The target is a recombinase-like domain-containing protein from Streptomyces.

Target sequence: MTTDTWPYLDPHQSRHHEPTPYELKLARTLEEIFTRDGHDLADVVAGLNARQVHTPAGEPWTEETFRTEMHRLGA

Starting minibinder sequence: SLAMLILSIPYIKFVYNGESEEEKKKAYTEALVNYGGVSEDDAREIIEEAFETGDYEAIKKKYPDYSEVIRLLEIFLRN

All structures and outcomes here are computed predictions about the interface, not laboratory measurements.

## Variant 1

Binder Met4, in helix 1, rests against target Pro19. Is binding gained or reduced with p.Met4Leu?

Prediction: Gained, as modelled. Leucine keeps Pro19 and adds target His17, so its branched shape may fit this surface better. The edit is carried forward.

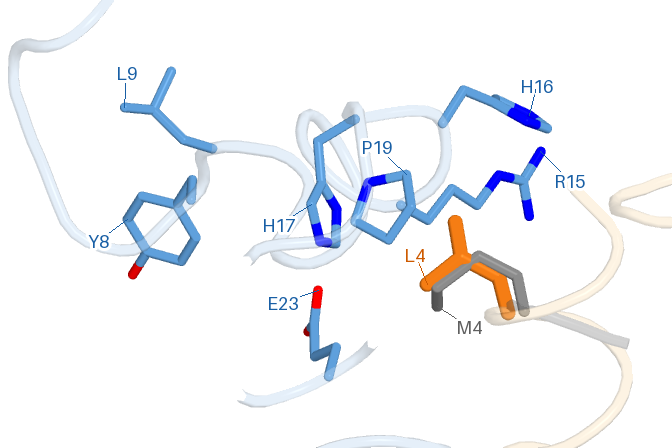
The p.Met4Leu site, with the old side chain gray, the new one orange and target residues, including His16, His17 and Pro19, blue. These views use one predicted model apiece and draw its polar contacts as dashes; the text goes by what most predictions agree on, which may be fewer bonds.

## Variant 2

Binder Ser1 touches target Pro19, Ile6 meets target Ala27, and Phe14 sits among target Phe34, Asp40, Leu41, Val44 and Phe66. Does p.Ser1Thr + p.Ile6Glu + p.Phe14Met strengthen, weaken or preserve binding?

Prediction: Weakens it greatly, by this estimate. The binder cannot be placed reliably. Charge at a nonpolar contact may contribute, but no edit is isolated, and all are dropped.

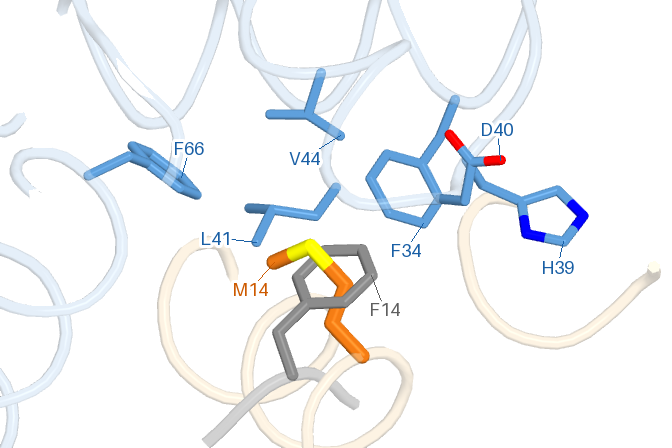
The p.Phe14Met site with target Phe34, Leu41, Val44 and Phe66.

## Variant 3

Binder Pro10, within helix 1, contacts target Phe66 and Met70. What's the verdict on p.Pro10Val?

Prediction: Favourable, with better predicted binding. Valine keeps both contacts and adds target Leu30, while binder Ala3 gains target Leu24. It probably fills the hydrophobic patch better, and its backbone NH may steady the helix. The edit is kept.

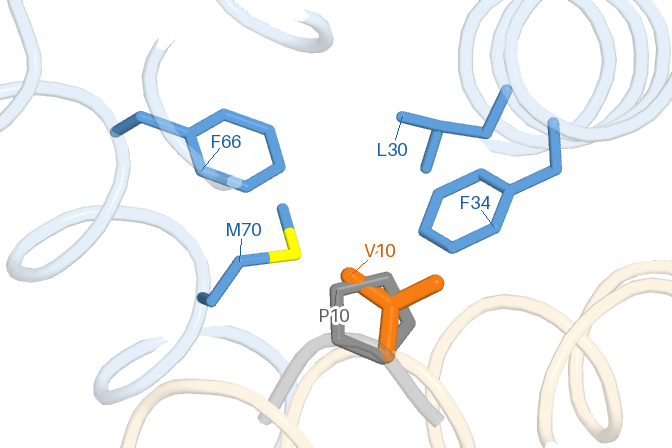
The p.Pro10Val site with target Leu30, Phe34, Phe66 and Met70.

## Variant 4

Binder Glu57, in helix 4, has no lasting target contact. After p.Glu57Asp, how well is the binder expected to bind?

Prediction: Probably about as well as before. Aspartate keeps the charge and also stays off the interface. The edit is not kept.

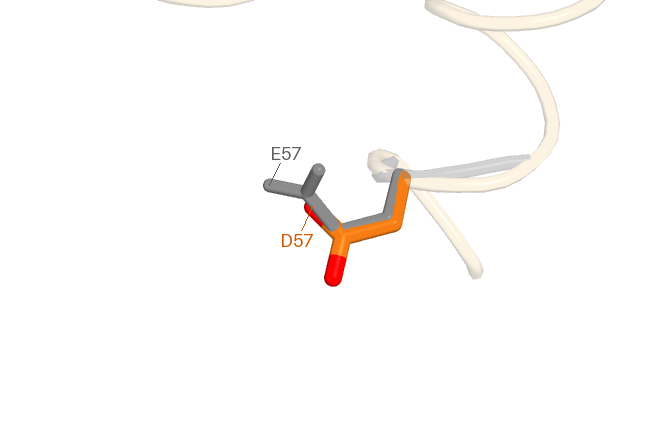
The p.Glu57Asp site, with no target residue close enough to draw.

## Variant 5

Binder Ile9 lies in helix 1 without steadily touching the target. Relative to the best design so far, would p.Ile9Leu raise or lower predicted binding?

Prediction: Neither, most likely. Leucine finds no partner either, which may explain the tolerance. Ile9 stays.

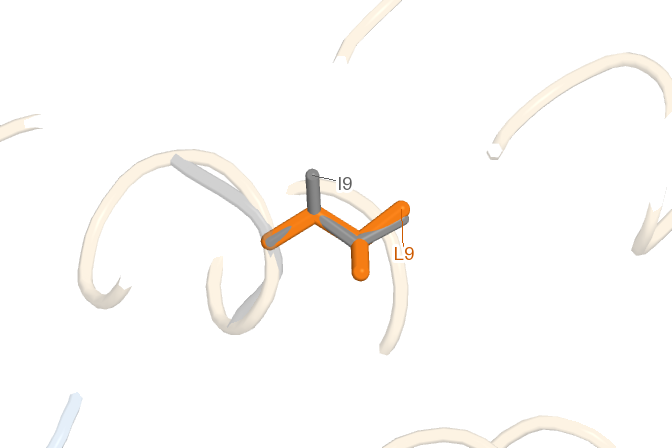
The p.Ile9Leu site, with no target residue within drawing range.

## Variant 6

Binder Ile6, in helix 1, lies against target Ala27. Is p.Ile6Phe affinity-enhancing, affinity-reducing or neutral?

Prediction: Strongly affinity-reducing, as computed. The ring meets target Leu30, Glu31 and Phe34 instead. Binder Phe76 loses Leu30, and binder Ala3 loses target Pro19 and Leu24, suggesting that the bulk displaces existing packing. Ile6 stays.

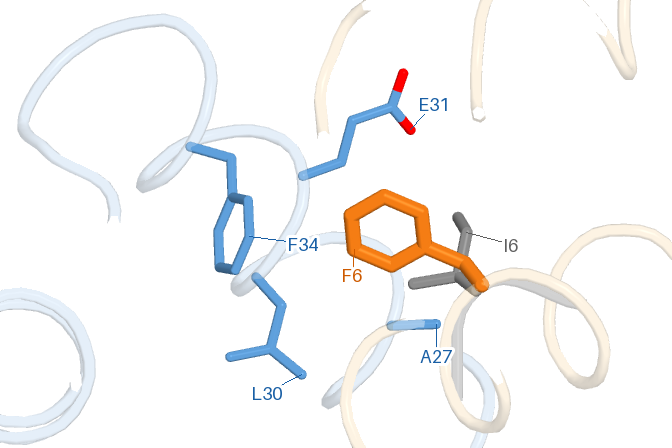
The p.Ile6Phe site with target Ala27, Leu30, Glu31 and Phe34.

## Variant 7

Binder Phe14, in helix 1, nestles among target Phe34, Asp40, Leu41 and Val44. Is binding gained or reduced with p.Phe14Leu?

Prediction: Neither; modelled binding is essentially unchanged. Leucine reaches the same residues, so this pocket seems to accept hydrophobic bulk without a ring. Phe14 stays.

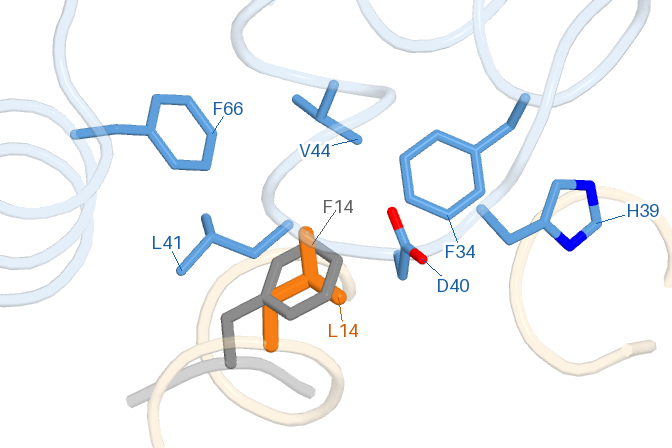
The p.Phe14Leu site with target Phe34, Asp40, Leu41 and Val44.

## Variant 8

Binder Leu4 touches target His16, His17 and Pro19, Ser8 has no steady partner, and Leu72 in helix 5 meets target Glu31. Does p.Leu4Phe + p.Ser8Asn + p.Leu72Gln strengthen, weaken or preserve binding?

Prediction: Preserves it, by this estimate. Phe4 adds target Glu18, Asn8 grazes target Gly74, and Gln72 hydrogen-bonds to Glu31. The effects may be small or may cancel. None of the edits is kept.

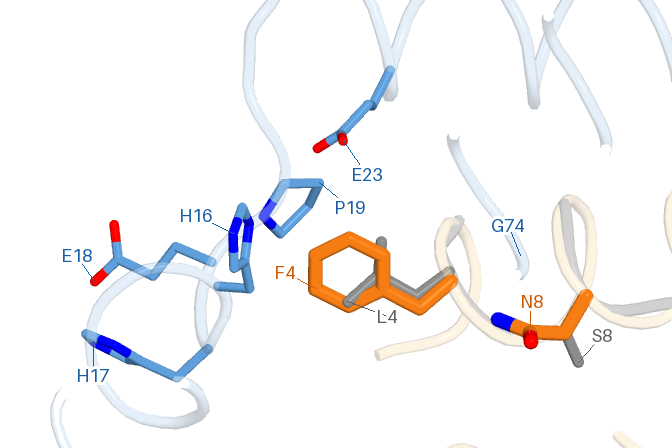
The p.Leu4Phe + p.Ser8Asn sites with target His17, Glu18, Pro19 and Gly74.

## Variant 9

Binder Tyr11, in helix 1, leans on target His71 and Gly74. What's the verdict on p.Tyr11Trp?

Prediction: Unfavourable, with weaker binding expected. Tryptophan contacts target Leu9 and Met70 instead, and binder Val15 loses target Arg67. The larger ring may not fit where tyrosine sits. Tyr11 stays.

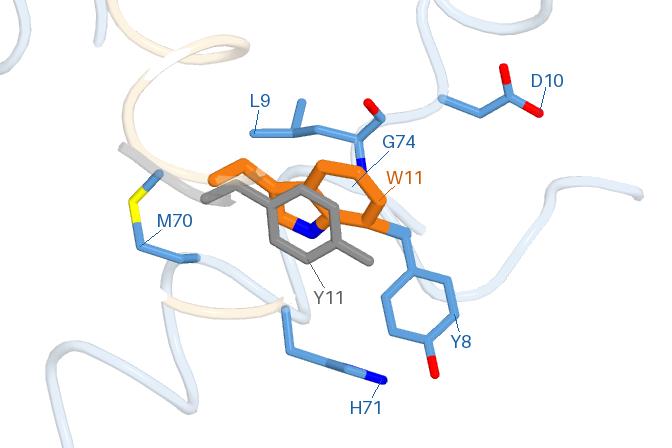
The p.Tyr11Trp site with target Leu9, Met70, His71 and Gly74.

## Variant 10

Binder Ile75, in helix 5, touches target Phe34. After p.Ile75Asp, how well is the binder expected to bind?

Prediction: Probably far less well than before. Aspartate gives up Phe34 and sits near target Glu31, apparently trading hydrophobic packing for repulsion between negative charges. The edit is dropped.

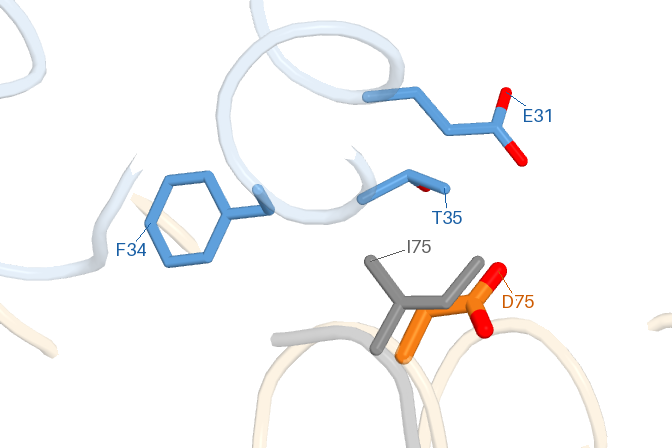
The p.Ile75Asp site with target Glu31, Phe34 and Thr35.

## Variant 11

Binder Ser8 in helix 1, Asn17 in a loop and Asp41 in helix 3 all lack steady target contacts. Would p.Ser8Gln + p.Asn17Ala + p.Asp41Lys raise or lower predicted binding relative to the best design so far?

Prediction: Raise it, most likely. Gln8 hydrogen-bonds to the backbone of target Gly74, and binder Tyr11 gains target Met70 and Ala75. Ala17 and Lys41 remain off the interface. Glutamine's reach is a plausible explanation, though this variant does not isolate it. All three edits are carried forward.

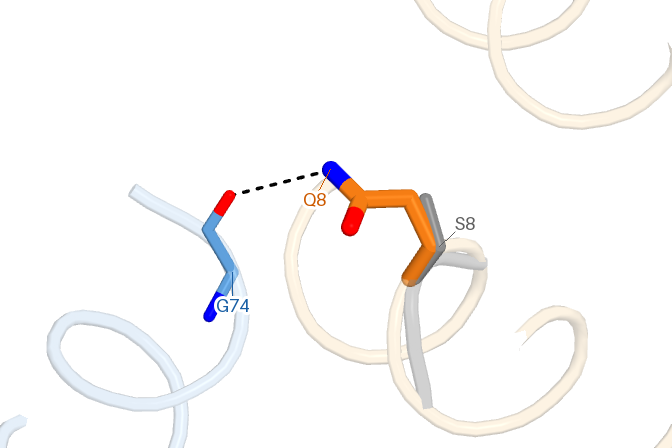
The p.Ser8Gln site with target Gly74.

## Variant 12

Binder Leu4 contacts target His17 and Pro19. Is p.Leu4Lys affinity-enhancing, affinity-reducing or neutral?

Prediction: Neutral, as computed. Lysine keeps Pro19 and forms a salt bridge with target Glu23, while hydrogen bonds to target Arg15 and Arg67 appear elsewhere. These gains may offset losing His17. Leu4 stays.

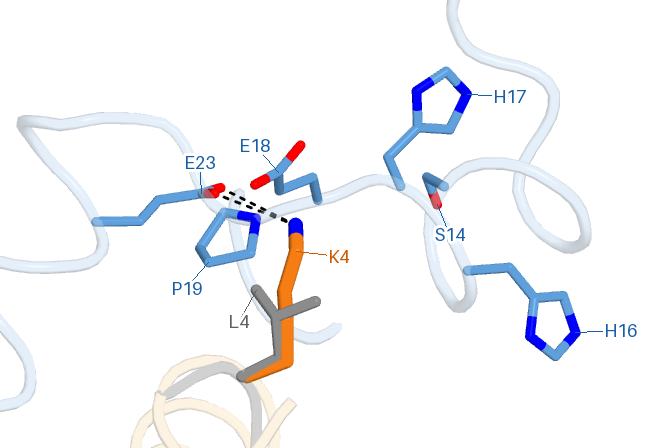
The p.Leu4Lys site with target His17, Pro19 and Glu23.

## Variant 13

Binder Gln8 hydrogen-bonds to the target backbone at Gly74. Is binding gained or reduced with p.Gln8Ala?

Prediction: Greatly reduced, as modelled. Alanine's methyl group cannot make that bond, and binder Tyr11 loses target Ala75. This single edit supports a role for Gln8 in holding the target's C-terminal end. Gln8 stays.

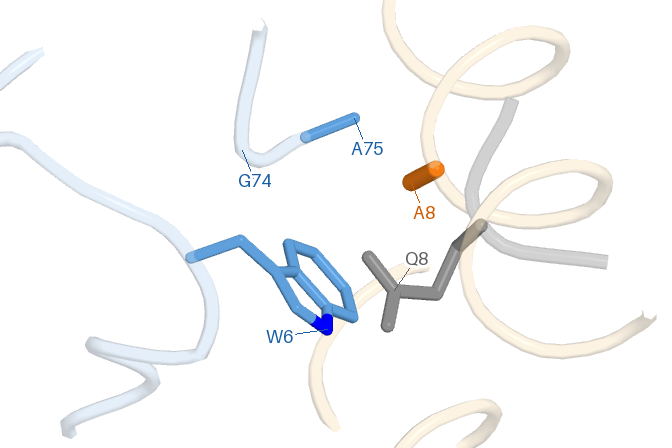
The p.Gln8Ala site with target Trp6, Gly74 and Ala75.

## Variant 14

Binder Lys13, in helix 1, lies against target Phe34. Does p.Lys13Val strengthen, weaken or preserve binding?

Prediction: Weakens it, by this estimate. Valine still touches Phe34, though binder Tyr11 loses target Ala75. The contacts offer no clear explanation; valine's lower helix preference may matter. Lys13 stays.

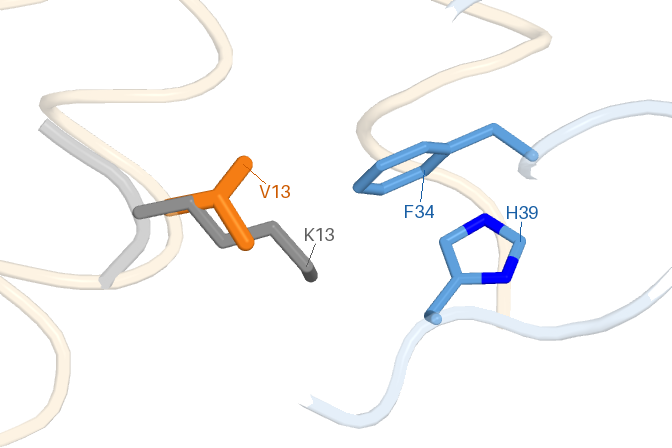
The p.Lys13Val site with target Phe34 and His39.

## Variant 15

Binder Leu7, in helix 1, meets target Glu23, Leu26 and Ala27. Relative to the best design so far, would p.Leu7Ile raise or lower predicted binding?

Prediction: Neither, most likely. Isoleucine keeps Glu23 and swaps the others for target Leu73, while binder Ile6 gains target Leu30. The exchange of nonpolar contacts seems even. Leu7 stays.

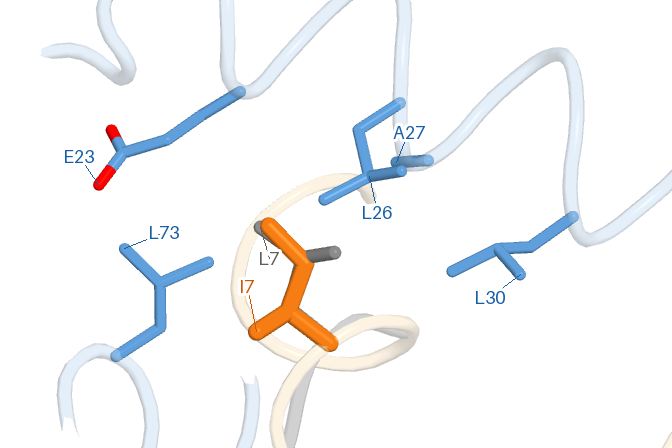
The p.Leu7Ile site with target Glu23, Leu26, Ala27 and Leu73.

## Variant 16

Binder Ile6 rests on target Ala27. Is p.Ile6Tyr affinity-enhancing, affinity-reducing or neutral?

Prediction: Strongly affinity-reducing, as computed. Tyrosine keeps Ala27 and hydrogen-bonds to target Glu31, but binder Tyr11 loses target Ala75 and binder Val15 loses target His71. As with phenylalanine, a ring here seems to unsettle packing elsewhere. The edit is dropped.

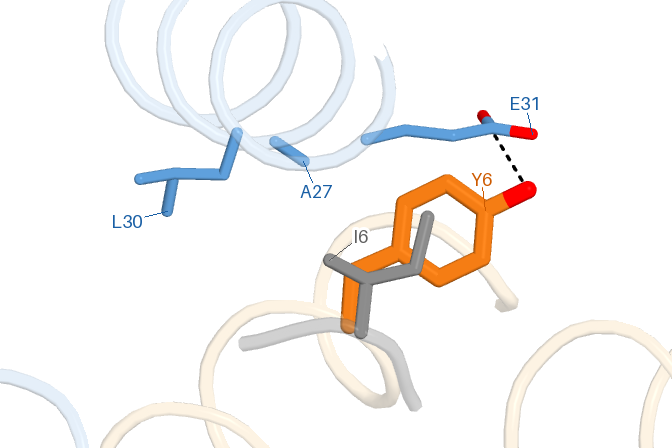
The p.Ile6Tyr site with target Ala27, Leu30 and Glu31.

## Variant 17

Binder Ser1 and Leu4 share target Pro19, Leu4 also meets target His17, and Tyr11 spans target Met70, His71, Gly74 and Ala75. Is binding gained or reduced with p.Ser1Met + p.Leu4His + p.Tyr11Asp?

Prediction: Sharply reduced, as modelled. Met1 and His4 keep Pro19, and His4 hydrogen-bonds to target Glu23. Asp11 retains only Met70, and binder Gln8 loses its bond to Gly74. Removing the tyrosine ring may be costly, but the edits are not separated. None is kept.

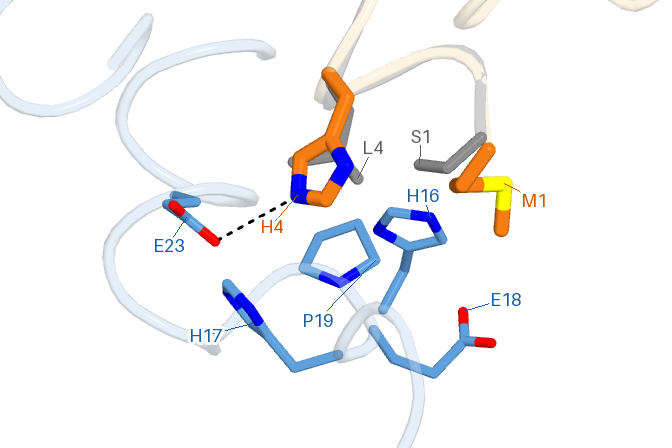
The p.Ser1Met + p.Leu4His sites with target His17, Pro19 and Glu23.

## Variant 18

Binder Tyr11 covers the target's C-terminal end, Phe14 fills the pocket around target Leu41, and Val15 touches target His71. Does p.Tyr11Arg + p.Phe14Lys + p.Val15Lys strengthen, weaken or preserve binding?

Prediction: Weakens it greatly, by this estimate. The binder docks differently, with Arg11 on target Phe34 and Gly38, Lys14 on target Glu31 and Phe34, and Lys15 brushing target Asp37. The added charges probably suit the largely hydrophobic original site poorly. All three edits are dropped.

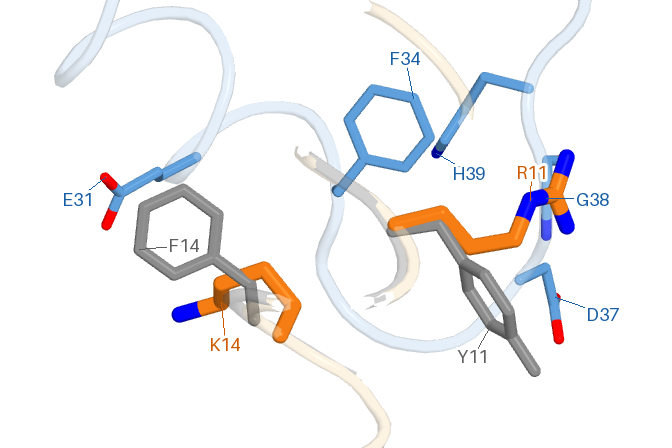
The p.Tyr11Arg + p.Phe14Lys sites, with the old binder laid onto the new pose, beside target Glu31, Phe34 and Gly38.

## Variant 19

Binder Ala3 touches target Pro19 and Leu24; Leu7 meets target Glu23, Leu26 and Ala27; and Tyr11 spans target Met70, His71, Gly74 and Ala75. What's the verdict on p.Ala3Tyr + p.Leu7Tyr + p.Tyr11Leu?

Prediction: Unfavourable, with much weaker binding expected. Tyr7 hydrogen-bonds to the target backbone at Glu23 and Ala27, but Tyr3 loses Leu24, and Leu11 loses Met70 and Ala75. Binder Ser1 and Leu4 leave Pro19, and Val10 leaves target Leu30. The new rings may wedge helix 1 away, though no edit can be singled out. None is kept.

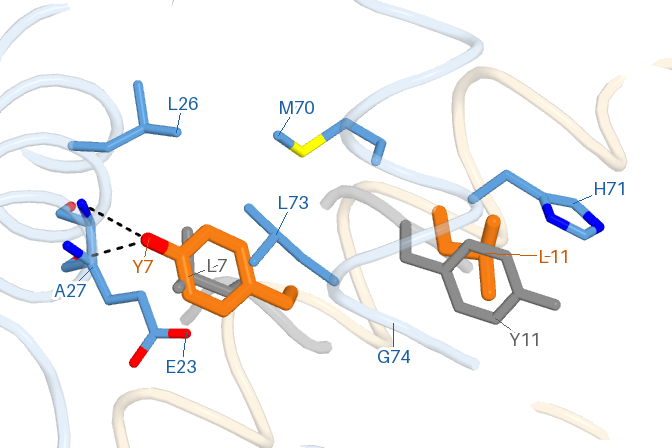
The p.Leu7Tyr + p.Tyr11Leu sites with target Glu23, Ala27, Met70 and His71.

## What the target wants

The best design overall comes from variant 11 and carries p.Met4Leu + p.Ser8Gln + p.Pro10Val + p.Asn17Ala + p.Asp41Lys. It is predicted to bind far better than the starting design, with a confidently modelled interface.

Final sequence: SLALLILQIVYIKFVYAGESEEEKKKAYTEALVNYGGVSEKDAREIIEEAFETGDYEAIKKKYPDYSEVIRLLEIFLRN

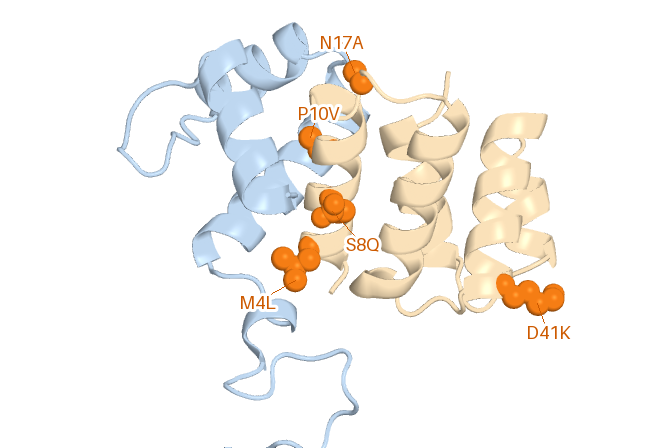
The whole final complex, with the target pale blue, the binder pale orange and side chains that differ from the start as orange spheres.

The predictions favour a largely hydrophobic face on binder helix 1. Valine suits position 10, against target Leu30, Phe66 and Met70. Position 14 takes phenylalanine or leucine, and position 7 leucine or isoleucine. Position 4 prefers leucine to methionine but accepts lysine, while position 6 does best with isoleucine among the residues tried.

At the target's C-terminal end, the predictions favour binder Gln8 for its hydrogen bond to target Gly74, with Tyr11 packed alongside. Binder Lys13, Ile75 and Phe76 gather around target Phe34, and binder Arg71 pairs with target Glu31, although Arg71 and Phe76 are untested.

The predictions disfavour binders with aromatic rings at position 6, alanine at 8, tryptophan at 11, valine at 13, aspartate at 75, or clustered positive charges at 11, 14 and 15. A new contact or hydrogen bond appears to help little when it displaces packing already in place.